# Side-chain edits in a minibinder against a DjlA N-terminal domain-containing protein

The target is a co-chaperone DjlA N-terminal domain-containing protein from Candidatus Lambdaproteobacteria, and the sequence shown may be a single domain of it. The site is a mostly helical surface where nonpolar side chains lie between acidic loops and a pair of basic residues. All structures and binding outcomes described here come from computation, and none from experiment.

Target sequence: MNKDELVVVFKAAIAMARQDGDLKDNETKLINALLEAGGLSAAEVGGFDGKMDPHPEKKVGALESVKAKRTYLLVLATVAMADGSLDDVEVEYFNQMANRLGVGTINLKALTLDKAVATAKRIVGEASPTADGKGAPQPSDIDLM

Starting binder, 63 residues: MSERRRRARKLRRRIRLVEFIIEIIIEQVKKRGYITKFDMEELKLFRRRKKKLEKELEEVEAQ

Co-folded model of the target and the binder:
Amino acid sequence: MNKDELVVVFKAAIAMARQDGDLKDNETKLINALLEAGGLSAAEVGGFDGKMDPHPEKKVGALESVKAKRTYLLVLATVAMADGSLDDVEVEYFNQMANRLGVGTINLKALTLDKAVATAKRIVGEASPTADGKGAPQPSDIDLM
Amino acid sequence: MSERRRRARKLRRRIRLVEFIIEIIIEQVKKRGYITKFDMEELKLFRRRKKKLEKELEEVEAQ
């Protein structure tokens, strides 16, 4: 997954999270932590309070890679968990999204917020560098707390 | 009371997720240029689910 795909992932996740109002502080903090792990700034993904994309599904559907689509669903699920754990109905809806996107089931059952955050950070951190780019990004921007 | 707010928030989150599924199906149909029987059945299912969730949310907010 390259950086351009990761920008799309975050833009779409932020737009989805904002559909019922402004992001809460815990959601913003969580998204910032994931952006930092991915080597991105909030500005690079359009910020948290700008004009919202009304059709995040179109951008997600246009992603070419299975990894990028799965990463979107993980980021979205992780941000949703900022408001409380996912119940079985919500896990089913995420897997129905995964099925429609053609990316296979995502294991969200019994997922804690801490595990979701750790997994999401690792996966978004793998997006840079690309195989043909420079070496691994500096880990100094990864903040555990 | 705080139970009512938690239930409404959960219903709104479920509605958002169902809406996203519906919009993915519509985008796939637009890109493909035709609709299959499977697409029609899934749209019917999720639109019915969405209406049910919206009715539940109205009932919770009216209490």

The binder's first helix runs along the site. Its K10, R13, R14 and R16 pair with the target's acidic D20, D87 and E90, while its L17, F20, I21 and I24 cover a patch that includes target M16, Y93, F94, M97 and L101. Binder Q28, together with D39 and E42 from the second helix, engages target R100. Each variant is made from the best design so far, called the baseline, and compared with it. All edits are in the binder.

1. E23F sharply decreases predicted affinity. Binder E23, in the first helix, rests against target E57 despite their shared negative charge. F23 removes that repulsion and packs on target E57 and K58, and binder R13 gains a salt bridge to target D83. These contacts do not explain the loss, although a large aromatic ring may be a poor match for this charged edge of the site. The starting design remains the baseline.

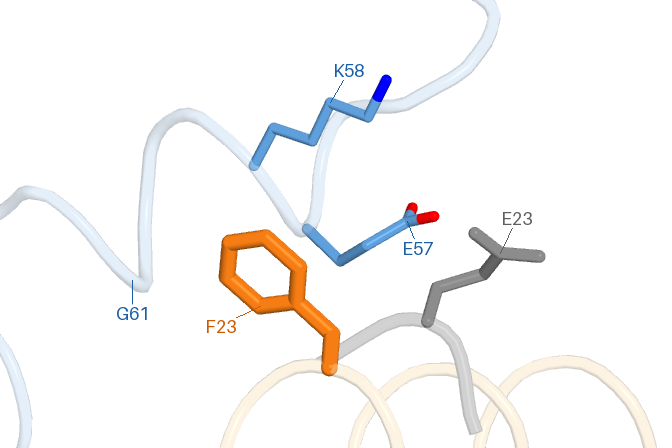
E23F near target E57, K58 and G61, with the old side chain in gray, the new one in orange and target residues in blue. Throughout, dashed lines are the polar contacts of just the one model drawn; the description keeps to bonds found in a majority of the models.

2. With I24L, predicted affinity increases. Binder I24 packs on target L101, whereas L24 reaches both L101 and R100. Leucine branches farther from the backbone and generally suits a helix better, which may let it fit more closely against the nonpolar stem of the arginine. Binder R49 loses its packing on target Y93, but the balance is favorable and I24L enters the baseline.

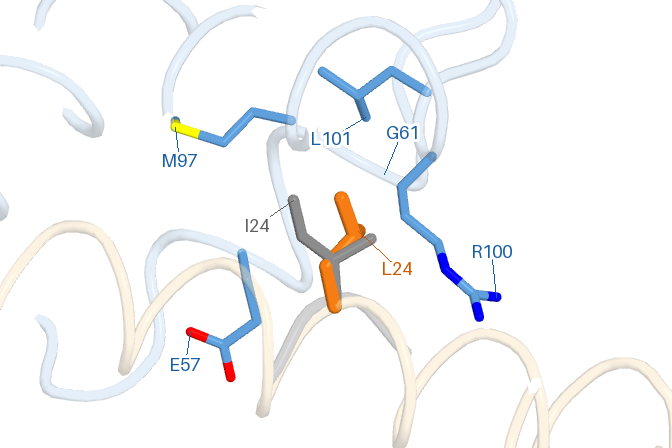
I24L among target E57, G61, M97, R100 and L101.

3. E27Q+Q28W produces a large decrease in predicted affinity. Binder Q28 hydrogen-bonds to both the backbone and the side chain of target R100, while W28 makes no persistent contact. Position 27 moves from target K58 to G61 and gives up a charge that complements the lysine. Farther along the helix, binder R16 loses its salt bridge to target D20. The missing bonds to R100 are a plausible cause, but the two edits cannot be separated, and neither is kept.

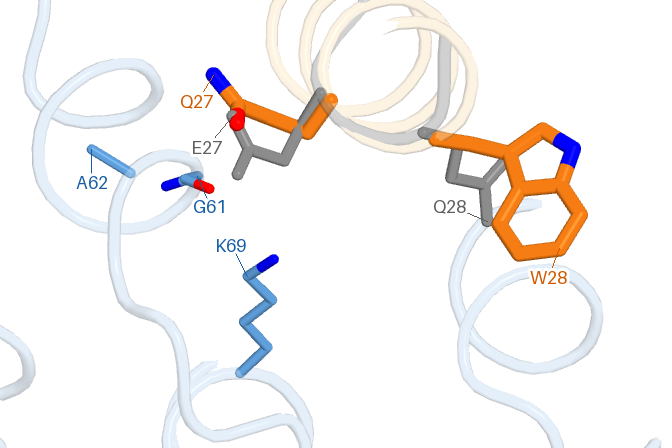
E27Q+Q28W near target G61, A62 and K69, with the old binder superimposed on the new pose.

4. Predicted affinity decreases with L17H+F46M. Binder L17 packs on target E90, Y93 and F94. H17 keeps the aromatic partners but trades E90 for M97, placing a polar ring in largely nonpolar surroundings. In the second helix, M46 only grazes target Q96, against which F46 packs. Binder R49 gains a hydrogen bond to Q96, and binder I21 loses target Y93. Either the added polarity or the looser packing could be responsible, and the baseline stands.

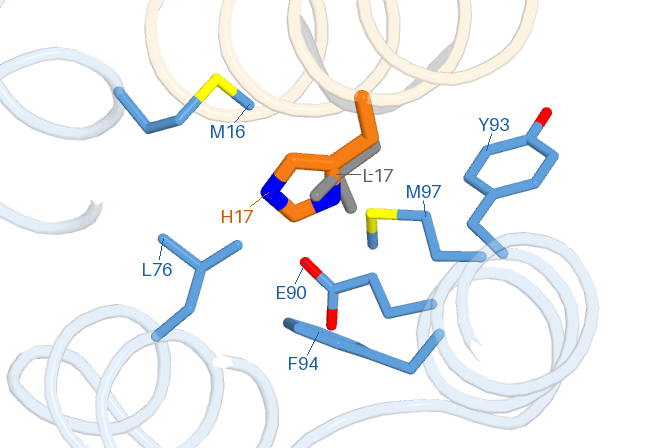
L17H among target M16, L76, E90, Y93, F94 and M97.

5. L24I+D39W decreases predicted affinity sharply. The variant cannot be placed on the target with confidence, so its contacts cannot be read. The first edit undoes the favorable leucine, and the second replaces the aspartate that pairs with target R100 by a bulky, neutral ring. Because the starting design accommodates I24, suspicion falls on D39W, though it is not tested alone. Both edits are dropped.

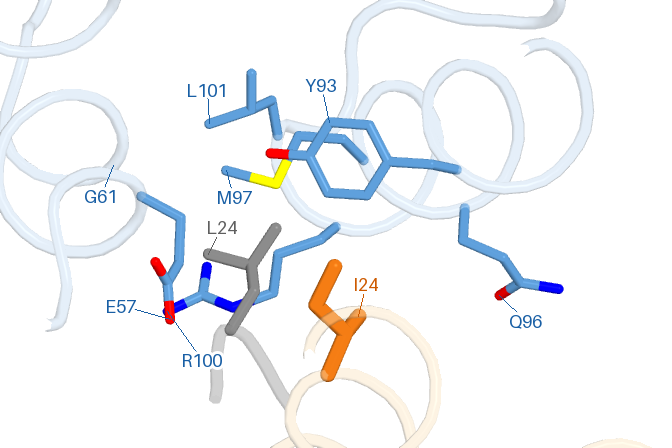
L24I with target E57, G61, Y93, Q96, M97, R100 and L101.

6. For R13Q+K31H, predicted affinity decreases. Binder R13 hydrogen-bonds to the backbone of target A80 and forms a salt bridge with target E90, but the shorter, neutral Q13 scarcely reaches either. H31 loses the faint contact that K31 makes with target G61 and A62. Binder K10 also shifts, giving up its salt bridge to target D87 for a hydrogen bond to the S85 backbone and packing on E90. This variant cannot show which edit is costly, and the baseline is unchanged.

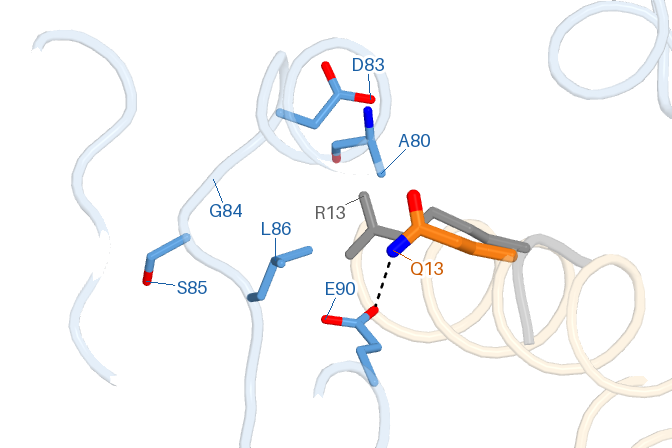
R13Q beside target A80, D83, G84, S85, L86 and E90.

7. E23F, now on the baseline containing L24, again causes a large decrease in predicted affinity. As before, F23 packs on target E57 and K58, where E23 packs only on E57. This time binder E27 loses its contact with K58 and binder R16 its salt bridge to target D20, while binder R9 pairs with D20 and the target's own E27. The surrounding changes differ from those in variant 1, so the ring itself appears to be the common problem. The edit is discarded.

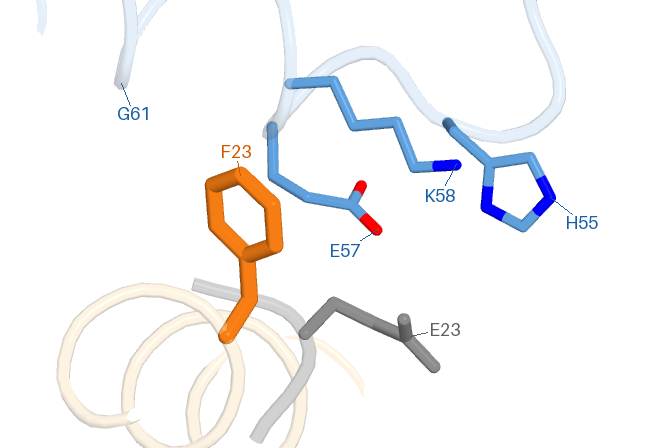
E23F beside target H55, E57, K58 and G61.

8. R9A+L17F brings a steep decrease in predicted affinity. A9 lacks the contact that binder R9 makes with the like-charged target K24. F17 retains the leucine's partners, target E90, Y93 and F94, and adds M16, L76 and M97. Less repulsion and wider packing both look helpful, so the contacts do not account for the result. The ring may crowd the space that leucine fills, but a cost from R9A cannot be excluded. Neither edit is carried forward.

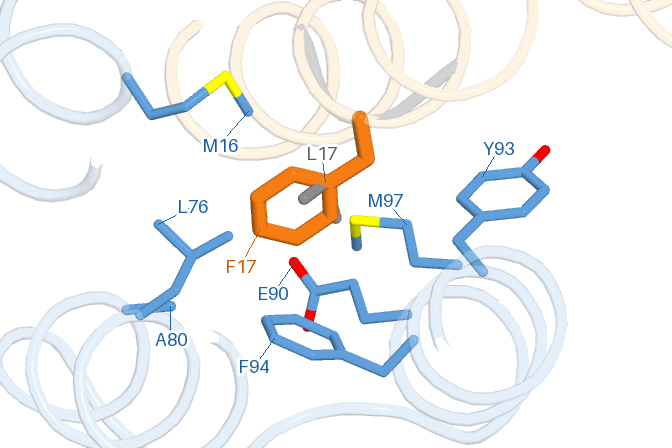
L17F among target M16, L76, A80, E90, Y93, F94 and M97.

9. Predicted affinity decreases greatly with R16H+Q28Y, and no reliable bound arrangement emerges. In the baseline, binder R16 hydrogen-bonds to the backbone of target M16, packs on M16 and Q19, and pairs with D20. Histidine is shorter and mostly uncharged, so it is unlikely to do the same. At the other end of the interface, tyrosine replaces the glutamine that bonds to target R100. Disturbing both ends at once may explain the outcome, and the baseline is retained.

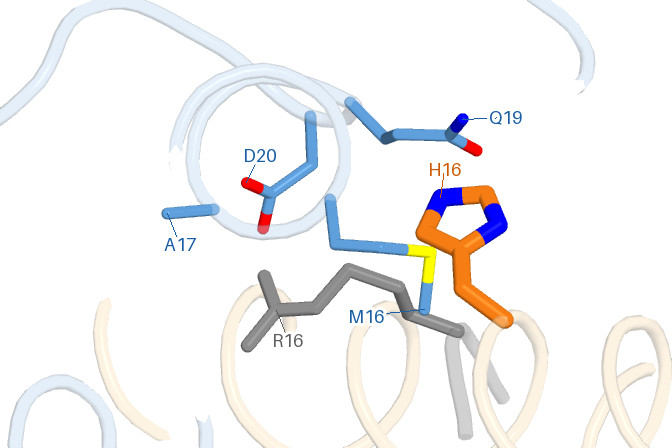
R16H with target M16, A17, Q19 and D20.

10. L17M leaves predicted affinity essentially unchanged. M17 keeps target Y93 and F94 and exchanges E90 for M97, while binder I21 loses its packing on Y93. The same shifts occur with histidine in variant 4, so they alone seem insufficient to explain that decrease. A flexible, nonpolar side chain near leucine's size appears acceptable here, but it offers no gain and L17 stays.

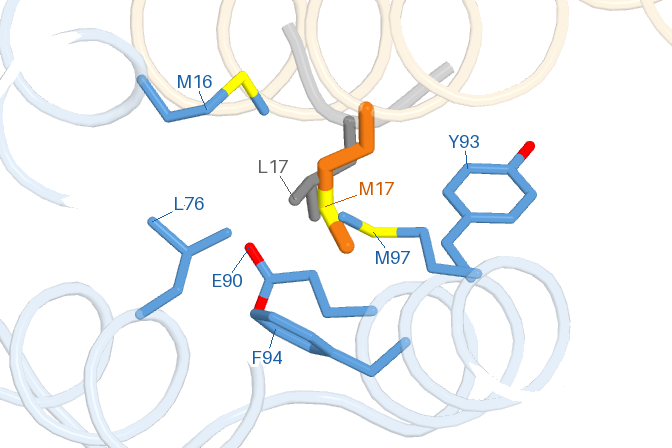
L17M among target M16, L76, E90, Y93, F94 and M97.

11. E27I+D39N sharply decreases predicted affinity. I27 still packs on target K58, as binder E27 does, and adds E57, but it carries no charge to complement the lysine. N39 is almost the same shape as D39, yet it loses the salt bridge to target R100 and finds no lasting replacement. Binder Q28 also loses its hydrogen bonds to R100. This suggests that D39 helps hold the arginine in place for its other partners, although E27I may share the blame. The pair is not adopted.

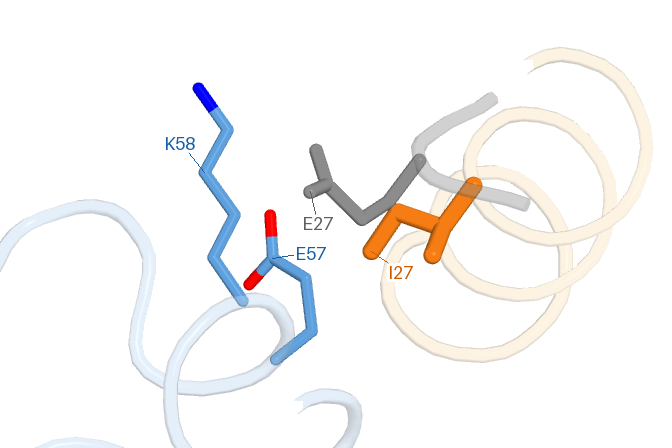
E27I beside target E57 and K58.

12. R14K+F46Y increases predicted affinity. Binder K14 reproduces the arginine's salt bridge to target D87 and its packing on V89, E90 and Y93. Y46 keeps the phenylalanine's contact with target Q96 and extends to Y93. Nearby, binder E42 gains a hydrogen bond to Q96 and binder R49 regains Y93, while binder K10 bonds to the backbone of target S85. Closer seating of the second helix is a reasonable explanation, but neither edit is isolated. Both join I24L in the baseline.

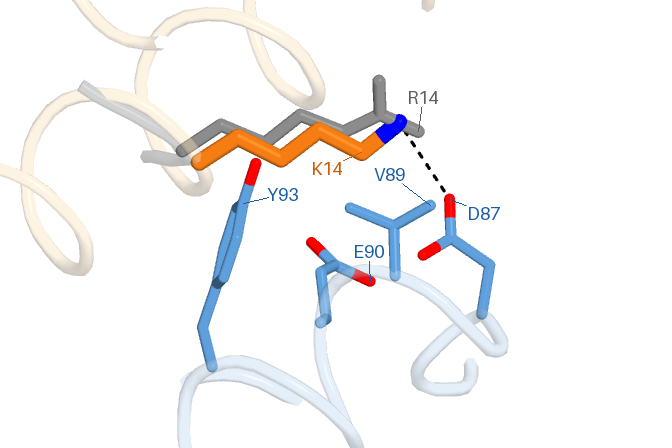
R14K with target D87, V89, E90 and Y93.

13. E23L has no appreciable effect on predicted affinity. L23 packs on target E57 as the glutamate does, without the like charge, so that repulsion appears to cost little. The result also argues against nonpolar character alone as the fault of F23 on the earlier baselines, leaving the ring's size or shape as the likelier cause. The baseline keeps E23.

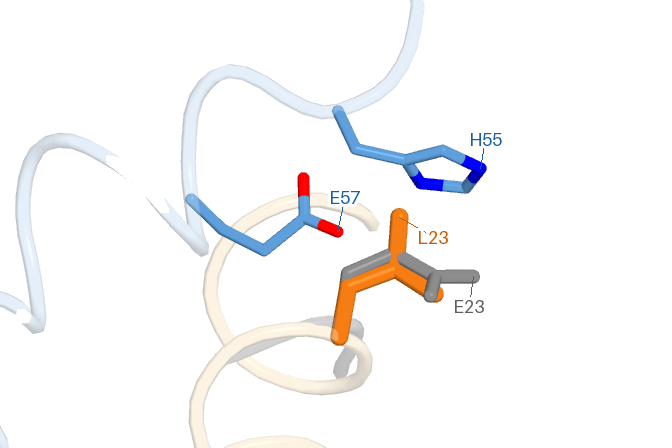
E23L beside target H55 and E57.

14. A large decrease in predicted affinity follows R12G+L24Y. Binder R12 packs on target D20, which G12 hardly contacts, and glycine tends to destabilize a helix. Y24 keeps the leucine's partners, target R100 and L101, and extends to E57 and G61. Elsewhere, binder K10 loses its salt bridge to target D87, binder L17 leaves target E90, and the hydrogen bond to target Q96 passes from binder E42 to Y46. An oversized ring or a loosened helix could each cause this rearrangement. Neither edit is retained.

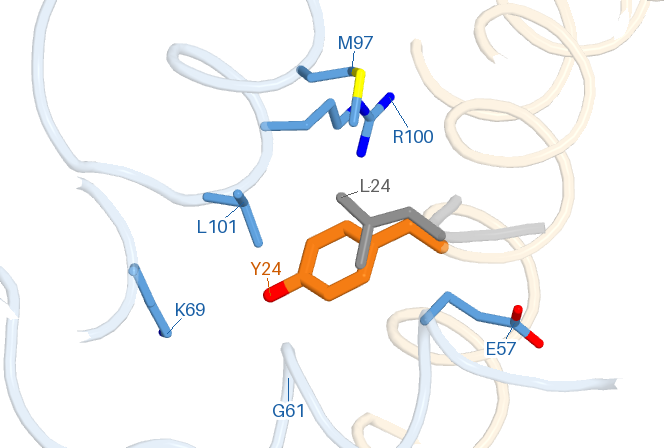
L24Y among target E57, G61, K69, M97, R100 and L101.

15. With R13N, predicted affinity stays about the same. Binder R13 bonds to the backbone of target A80 and S85 and forms a salt bridge with E90. N13 replaces all this with a hydrogen bond to E90, and binder K10 loses its salt bridge to target D87. These polar contacts may contribute little on balance, perhaps because water competes for the same groups. The baseline does not change.

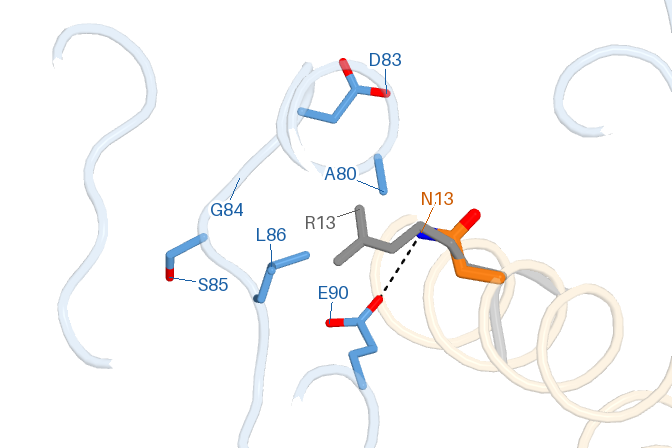
R13N beside target A80, D83, G84, S85, L86 and E90.

16. R13Q alone also leaves predicted affinity level. Q13 gives up the arginine's backbone bonds and charge but still packs on target A80 and hydrogen-bonds to E90. Binder K10 again loses its salt bridge to target D87. The decrease in variant 6 may therefore reflect K31H or the earlier baseline, where Q13 makes only marginal contact. R13 is kept.

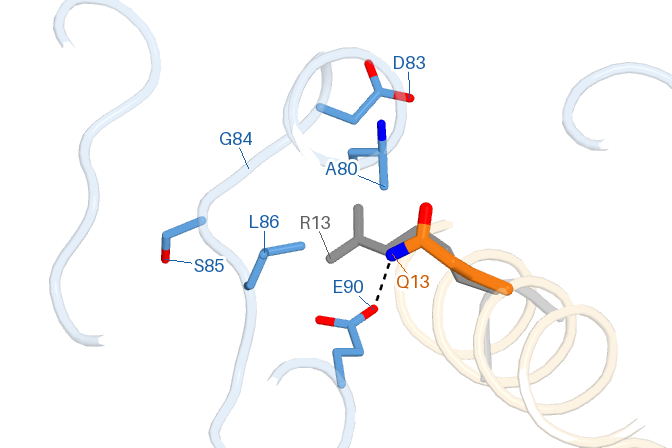
R13Q with target A80, D83, G84, S85, L86 and E90.

17. Predicted affinity is little changed by E23D. The shorter aspartate still packs on target E57 and still places a negative charge beside it. Together with E23L, this suggests that position 23 is fairly indifferent to charge as long as the side chain is of modest bulk. The edit is not adopted.

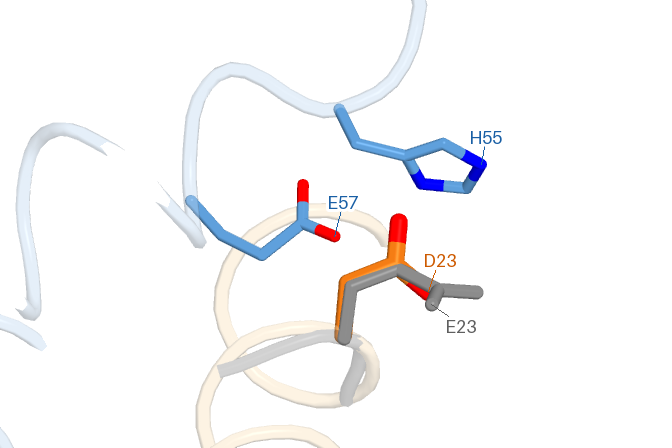
E23D beside target H55 and E57.

18. F38L makes no clear difference to predicted affinity. Both phenylalanine and leucine at this position in the binder's second helix only brush target R100. The residue lies at the margin of the interface, which probably explains why its ring is dispensable. The baseline keeps F38.

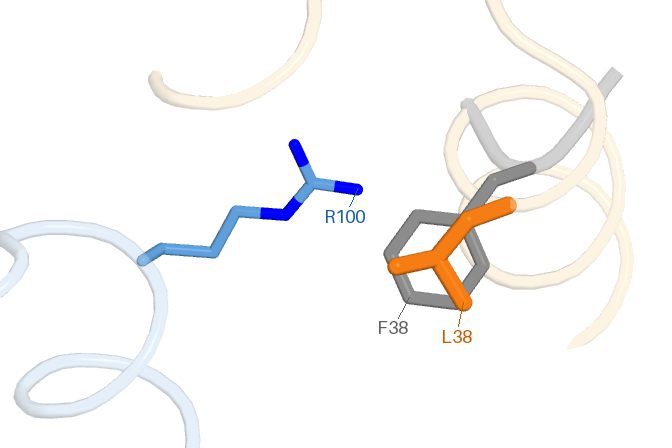
F38L near target R100.

The best design is variant 12, which carries R14K+I24L+F46Y relative to the start. Its predicted affinity is much higher than that of the starting binder, and its interface is modelled with confidence.

Final sequence: MSERRRRARKLRRKIRLVEFIIELIIEQVKKRGYITKFDMEELKLYRRRKKKLEKELEEVEAQ

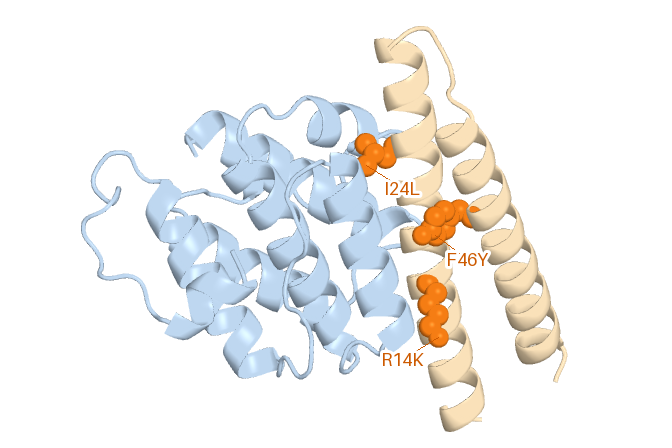
The final complex, with the target in pale blue, the binder in pale orange and the side chains that differ from the start as orange spheres.

The predictions favor a nonpolar center with side chains of well-matched size. Leucine at binder position 24 suits target R100 and L101 better than isoleucine, and leucine or methionine at 17 suits target Y93 and F94. Binder F20 and I21 complete this packing around target M97, though neither is varied. Variants with larger rings at 17 or 24 fare much worse despite touching more of the target, in each case alongside a second edit.

Around that center, the predictions favor keeping the partners of target R100: a glutamine at binder position 28 and acidic residues at 39 and 42. Every variant that alters Q28 or D39 loses much predicted affinity, although all contain another edit and E42 is untested. Tyrosine at 46, against target Y93 and Q96, is favored in combination with lysine at 14, against target D87. Binder R16 near target D20 and binder E27 near target K58 appear worth preserving, also on the evidence of paired edits.

Position 13 accepts a neutral amide that can still bond to target E90, position 38 accepts leucine, and position 23 accepts glutamate, aspartate or leucine. The clearest single thing to avoid is phenylalanine at 23. More broadly, the predictions favor conservative changes that refine the fit over bulky substitutions that merely add contacts.